Side-chain substitutions in a nanobody against an SCP2 domain-containing protein

Our target was an SCP2 domain-containing protein from Pseudonocardiaceae, with this sequence: MPDEPELGAFDAFARSIDIGKLDPGQFVRLIETMDMLGKAGTGVELSALRTSTFIRIIEQASVTQLDALMAHAVLRPVVLAELFERMGRHVKPGAPDLVLHWRFTGGCEAGGYDRYQTVIENGQCSSGIVQDRDPRATVTIVPTDFLKVATGNASAPLLFLRGRVKVKGDIPCVANFPNHFDLSSP

The starting binder was a nanobody, numbered here sequentially along its chain: DVQLVESGGGLVQPGGSLRLSCAASGRSLSFLSAGWFRQAPGKEREFIGAINSVSGKKYYALSEKGRFTISRDNSKNTLYLQMNSLRPEDTAVYYCAAVDLDPGRKGWQKYWGQGTLVTVSS

In silico complex, binder last:
């Protein structure tokens, strides 16, 4: 029998929305509604979308829409966690062992950063807010820029050239990091 | 050792066109993400646009979209900036810049040219 995680009607509805026609408040409300319905146990939530649908929503969003979303204290960590979760599912089999720390600007913690850790170990990739491993590099980036890089709408090396991405530590490790993932798969 | 040398600057009338060149040496442009910046007197350097080395995708500052076109010719190892409908506000020193994407010993290395002056004046 079908084994694909098919929430077909919800996924199809999400794909039908013209993200570009929403103002930033409507965009944030859309994402907030999905989060609320998921917490209510309806199965309507970001994690129920196909990766291609989730990426499409972020890809089609304007900078202003993404900035509004990342300014929302509740939704910001939900969206970032979802992207990291999908990265973990799409890590390539030859990815080397590494640890990266992320600092997303505009956060609530001291210094104004939200902090994340990504660990690739034995071909497995996981990310979270606990920074208990020594990193090979620390990347400081605006969360909107991070989302745009992850969806192919911005170039990390060009953002680095412009001074928008800062790296402490092993720059070659950071430069190669995106090559370890294939988000084009469903 | 990567070097970038801009040329093609000069005096041009408002409404005119000009094509700047950036010759790269020491490294193939196929390994460099490269672009153009400019700096008017007394102002901060501003981004114009760039090409990602691997994907070939072009990125432009929103304010310059439609008037300026970036291209490259890998056989001549040269990056170009075509500027149309020039205005006096486009008067600036134009810089070519690149980042080497090869993760070798140093990873992302930044390189800047010396600049070429463009003056738009009647």
């Amino acid at each position: 029998m079908p084994d694909e995680p098919e929430l077909g009607a919800f996924d199809a509805f999400a794909r039908s929305i013209d993200i570009g026609k929403l103002d930033p408040g409507q965009f944030v409300r859309l994402i907030e509604t999905m989060d609320m319905l998921g917490k209510a146990g309806t199965g309507v939530e970001l994690s129920a979308l196909r990766t291609s649908t989730f990426i499409r929503i972020i890809e089609q969003a304007s900078v202003t829409q993404l900035d509004a979303l990342m300014a929302h204290a509740v939704l910001r960590p939900v969206v970032l966690a979802e992207l990291f979760e999908r990265m973990g599912r799409h890590v390539k089999p030859g990815a080397p062992d590494l640890v990266l720390h992320w600092r997303f600007t505009g956060g609530c913690e001291a210094g104004g950063y939200d902090r994340y850790q990504t660990v690739i170990e034995n071909g497995q990739c996981s990310s979270g807010i606990v920074q208990d491993r020594d990193p090979r590099a620390t990347v400081t980036i605006v969360p909107t820029d991070f989302l745009k890089v992850a969806t192919g709408n911005a170039s990390a090396p060009l953002l680095f050239l412009r001074g928008r991405v800062k790296v402490k530590g092993d720059i070659p490790c950071v430069a190669n990091f995106p090559n370890h993932f294939d988000l084009s798969s469903p | 050792d990567v070097q970038l040398v801009e040329s093609g600057g000069g005096l041009v009338q408002p409404g005119g066109s000009l094509r700047l060149s950036c010759a790269a040496s020491g490294r193939s442009l196929s390994f460099l993400s490269a672009g153009w910046f400019r700096q008017a007197p007394g102002k901060e350097r501003e981004f114009i646009g760039a090409i990602n080395s691997v994907s070939g995708k072009k990125y432009y500052a929103l304010s310059e979209k439609g008037r300026f076109t970036i291209s490259r010719d890998n056989s001549k190892n040269t990056l170009y900036l075509q500027m149309n409908s020039l205005r006096p506000e486009d008067t600036a020193v134009y810089y070519c810049a690149a980042v080497d994407l090869d993760p070798g010993r140093k990873g992302w290395q930044k390189y800047w040219g010396q600049g070429t002056l463009v003056t738009v004046s009647s």

Nothing was measured in a lab, so every structure and every effect I describe is a computed prediction.

Let's begin with K110L. With this substitution in place, predicted binding fell. In the starting design, K110 in the binder's CDR3 made a hydrogen bond to the backbone of target F160 and lay against both F160 and L161. The variant could not be placed on the target with confidence. Leucine offers hydrocarbon but no side-chain donor, so losing the hydrogen bond was a plausible cause.

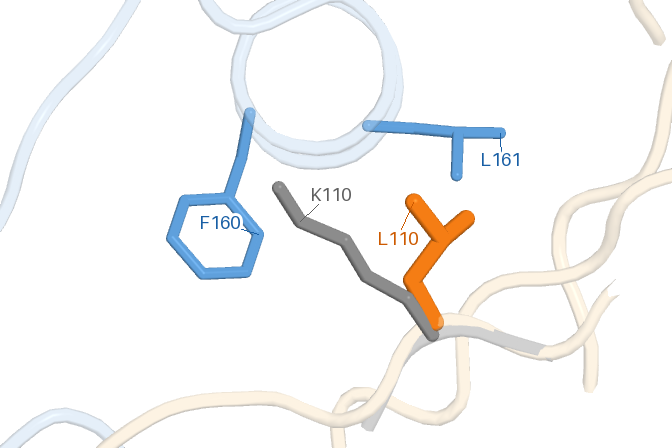
K110L is shown with the variant laid onto the earlier pose, the old side chain in gray, the new one in orange, and target F160 and L161 in blue. Each close-up shows one of several predicted models, with close polar atoms joined by dashes; a bond that most other predictions lack is treated as absent in the text.

Introduced into the starting binder, A97L was a setback for predicted binding. The framework alanine had rested against target L161, and with leucine there was no reliable model of the complex. Two leucines would seem a good chemical match, but the space may have had room for little more than a methyl group.

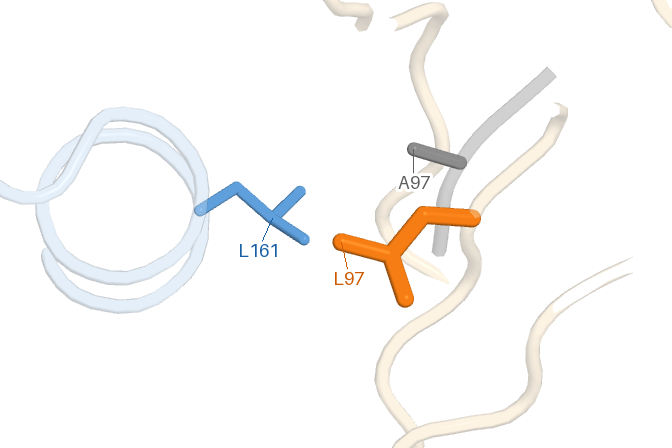
A97L is shown beside target L161.

Next came K110D, and the prediction was reduced binding. Where the CDR3 lysine had reached target F160 and L161, aspartate left the binding arrangement uncertain. It is short, negatively charged and unable to donate a hydrogen bond to a backbone carbonyl, so it probably reproduced neither the lysine's bond nor its packing.

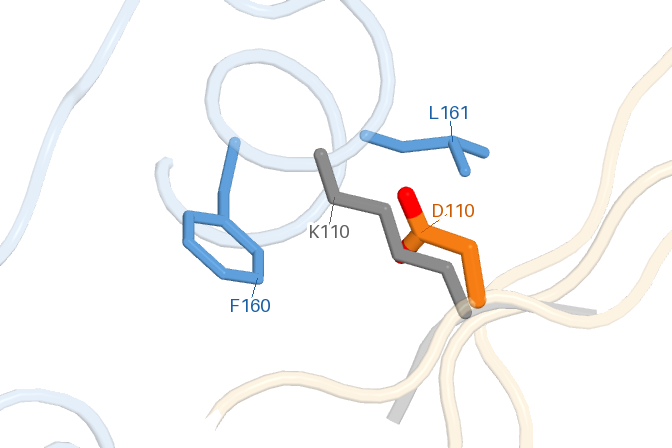
K110D is laid onto the earlier pose, with target F160 and L161.

With W108L in place, modelled binding dropped. This CDR3 tryptophan had spread across a nonpolar, helical patch of the target made of A156, P157, F160, I171, V174 and A175. The leucine variant had no dependable placement, perhaps because a small branched side chain could not span that surface. The starting sequence remained the best design so far.

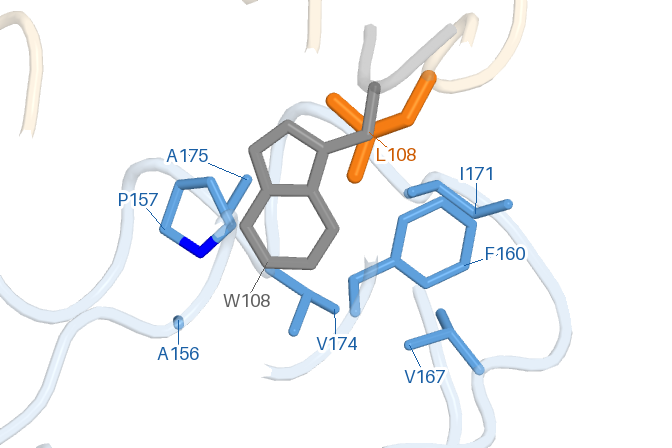
W108L is shown among target A156, P157, F160, V167, I171, V174 and A175.

Introduced into CDR1, S33Y was an improvement for predicted binding. Serine had touched target L158, and tyrosine kept that partner. Around it the interface shifted: binder F47 gained contact with L158 while binder A50 lost its packing there, and hydrogen bonds disappeared from binder N52 to target S155 and from binder K57 to the backbone of target G152. My reading is that aromatic surface around this leucine was worth more than those polar contacts. S33Y was carried forward.

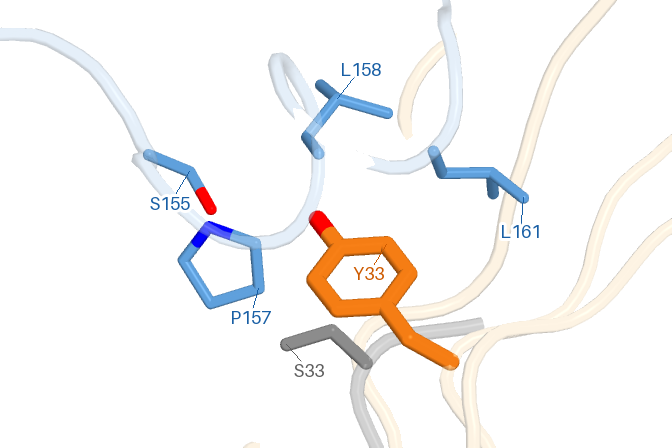
S33Y is shown with target S155, P157, L158 and L161.

Then W108L came up again, this time on top of S33Y, and the prediction was much weaker binding. In this background the tryptophan had covered target P157, F160 and A175, and replacing it again left no trustworthy complex. Evidently the gain in CDR1 could not make up for losing the large ring in CDR3.

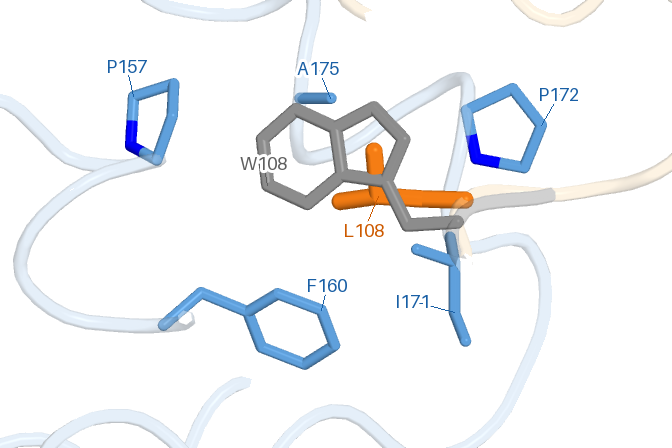
W108L is shown with target P157, F160, I171, P172 and A175.

With A50F added to the best design so far, computed binding fell sharply. This CDR2 alanine had only grazed target L158 and L161, which might suggest a gap to fill. Yet the phenylalanine variant could not be positioned reliably. With binder Y33 and F47 already against L158, another ring may simply have crowded the site.

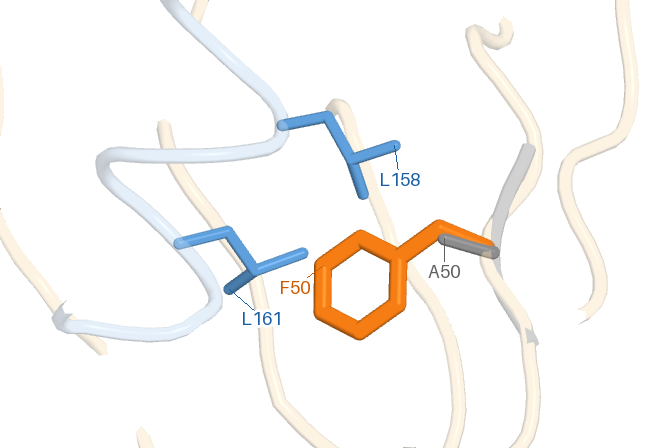
A50F is laid onto the earlier pose, beside target L158 and L161.

Introduced into the same S33Y binder, K110Y was a large setback for predicted binding. The lysine had still been bonded to the backbone of target F160 and resting on F160 and L161, whereas tyrosine gave no convincing bound structure. Tyrosine can donate a hydrogen bond, so a donor alone was apparently not enough. The lysine's flexible reach or its positive charge may also have mattered.

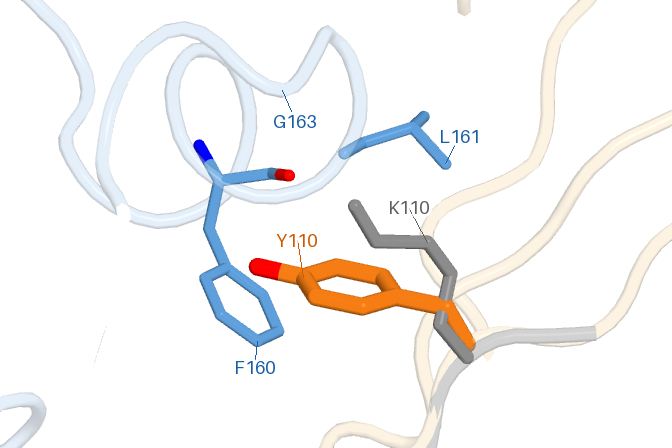
K110Y is laid onto the earlier pose, with target F160, L161 and G163.

For the next variant, Y33W, the prediction was greatly reduced binding. The CDR1 tyrosine had sat against target L158, and with tryptophan the binder's placement became uncertain. Since tyrosine ranked above both serine and tryptophan, I infer that a single ring suited this spot and a fused pair was too bulky, though the lost hydroxyl could also have played a part.

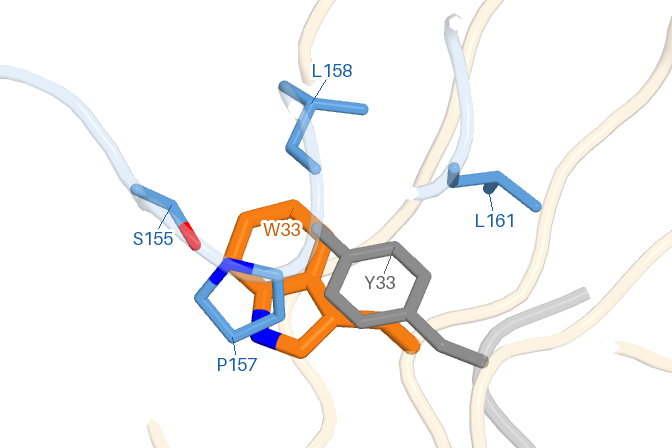
Y33W is shown with target S155, P157, L158 and L161.

With W108Y in place, modelled binding dropped steeply. The tryptophan's contacts with target P157, F160 and A175 gave way to a complex too uncertain to interpret. Being aromatic did not seem sufficient at this CDR3 position, and the patch probably favored the broader indole over a smaller ring with a polar tip. S33Y alone remained the best design so far.

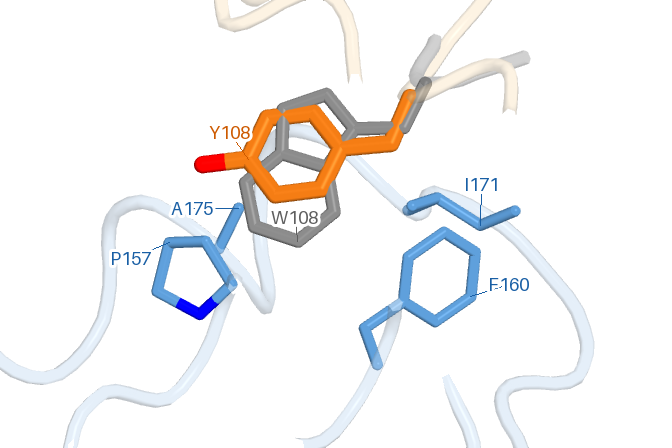
W108Y is shown with target P157, F160, I171 and A175.

Introduced into CDR2, S53G improved predicted binding. Neither the serine nor the glycine made a consistent contact with the target, so the contacts did not explain this result. Glycine allows backbone angles that other residues disfavor and might have relaxed the loop, but that is conjecture. The best design so far became S33Y/S53G.

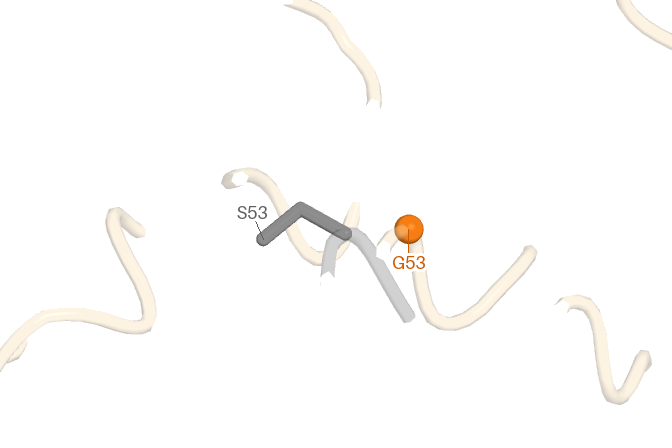
S53G is shown with no target residue near enough to be drawn.

That brings us to G35T, for which the prediction was far weaker binding. This CDR1 glycine had just brushed target L161, and the threonine variant had no well-defined position on the target. Threonine branches right beside the backbone and may have taken up space that L161 needed. That would echo A97L, which also enlarged a small residue facing the same target leucine.

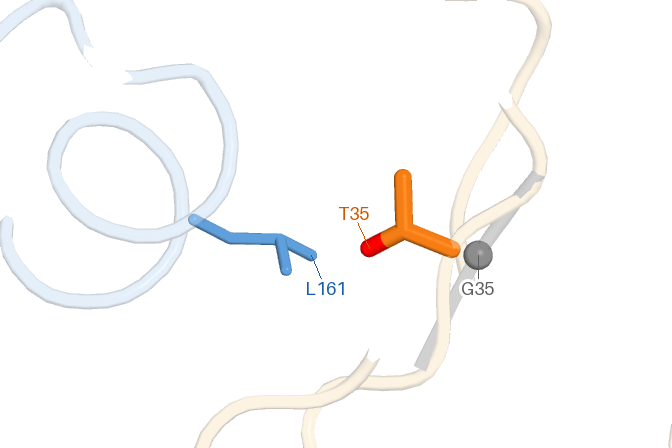
G35T is laid onto the earlier pose, beside target L161.

With W108G in place, predicted binding fell a long way, and here there was a modelled complex to inspect. In S33Y/S53G, the tryptophan had contacted target A156, P157, F160, I171, V174 and A175. Glycine merely skimmed I171 and P172, and a new contact between binder Y59 and target S155 did not compensate. Together with the leucine and tyrosine variants, this suggested that broad coverage of the nonpolar patch was central to the interface.

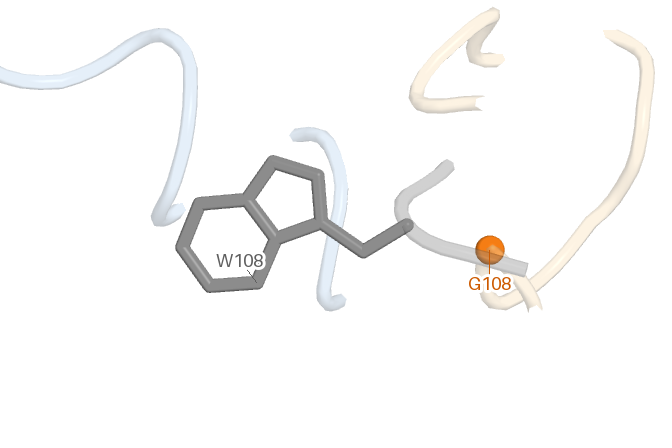
W108G is shown with the old binder laid onto the new pose and no target residue near enough to be drawn.

Introduced into S33Y/S53G, G107S was a large improvement for predicted binding. The CDR3 glycine had made only glancing contact with target I171, P172 and A175, while serine settled against P172. Elsewhere, binder V99 gained contact with target P157 and the backbone of binder P103 formed a hydrogen bond to target N176, although binder K110 lost its packing against L161. Serine restricts the backbone more than glycine does, so it may have steadied the loop in a shape that fitted the target. It was carried forward with the other two substitutions.

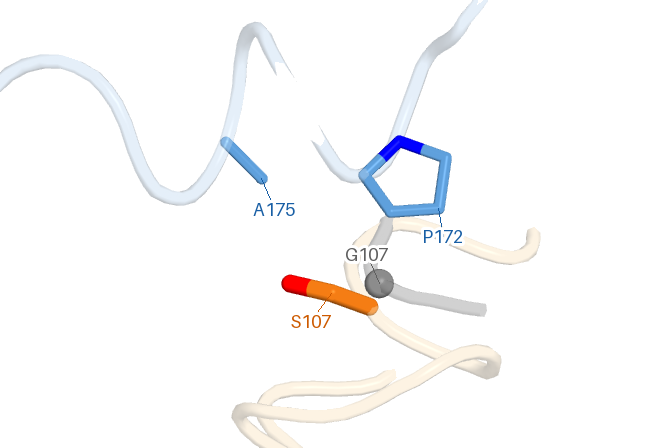
G107S is shown with target P172 and A175.

On that background came K110A, and the prediction was a severe loss of binding. The lysine had kept its packing on target F160 and its hydrogen bond to that residue's backbone, and alanine left no credible bound arrangement. A side chain this small is unlikely to clash, which points to the loss of the lysine's own interactions as the common problem with leucine, aspartate, tyrosine and alanine.

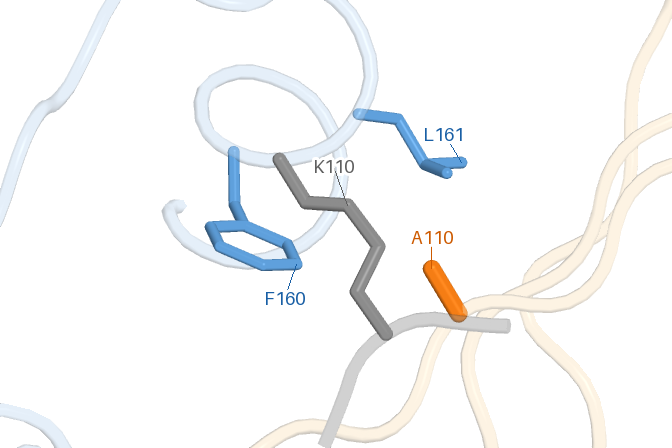
K110A is shown with target F160 and L161.

With L101F in place, computed binding fell markedly. The CDR3 leucine had rested on target P157, but phenylalanine made only a faint contact with N176. Binder L32 now touched P157, and binder Y33 packed against target S155 and hydrogen-bonded to it. Meanwhile, the bond from binder P103 to target N176 disappeared, as did the contact between binder W108 and target V174. The larger ring seems to have disturbed the fit of CDR3, at a cost the new contacts did not repay.

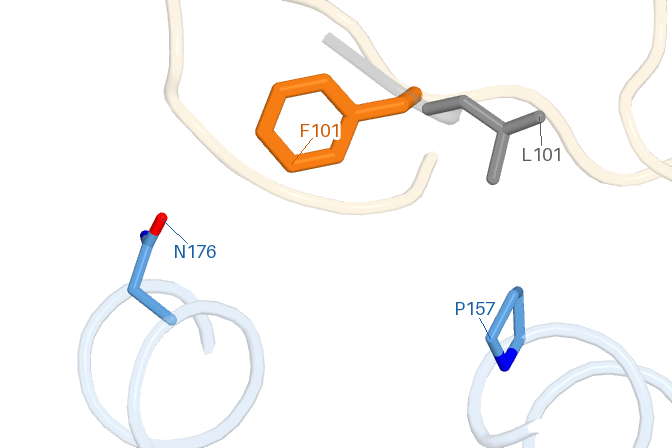
L101F is shown with target P157 and N176.

The best design overall was therefore S33Y/S53G/G107S, which had a confidently modelled interface and ranked far above the start in predicted binding. Its sequence was: DVQLVESGGGLVQPGGSLRLSCAASGRSLSFLYAGWFRQAPGKEREFIGAINGVSGKKYYALSEKGRFTISRDNSKNTLYLQMNSLRPEDTAVYYCAAVDLDPGRKSWQKYWGQGTLVTVSS

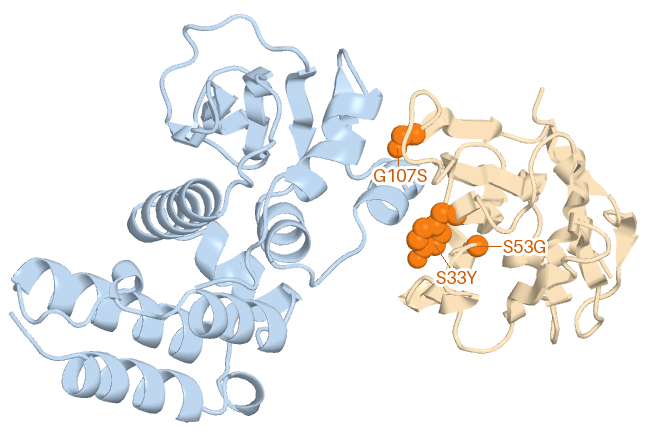
The whole final complex is shown with the target in pale blue, the binder in pale orange, and the S33Y/S53G/G107S positions as orange spheres.

So what does this target want from a binder? The predictions favored nonpolar coverage of its helical surface, from A156 to R162 and from I171 to N176, supported by hydrogen bonds involving the backbone. CDR3 carried much of that interface, with tryptophan at 108 across the broad patch, leucine at 101 on target P157, valine at 99 beside it, and lysine at 110 reaching the backbone of target F160. Serine was preferred to glycine at 107, against target P172, and came with a bond from the backbone of binder P103 to target N176.

Outside CDR3, the predictions favored tyrosine at binder position 33 against target L158, and glycine at 53 for reasons the contacts left open. Binder F37, F47 and Y59 added aromatic surface around target L158, L161 and R162, though they were never varied. The substitutions to avoid, by these predictions, were those that replaced W108 or K110, enlarged Y33 or L101, or added bulk at G35, A50 or A97, where small binder residues appeared to leave room for the target's leucines.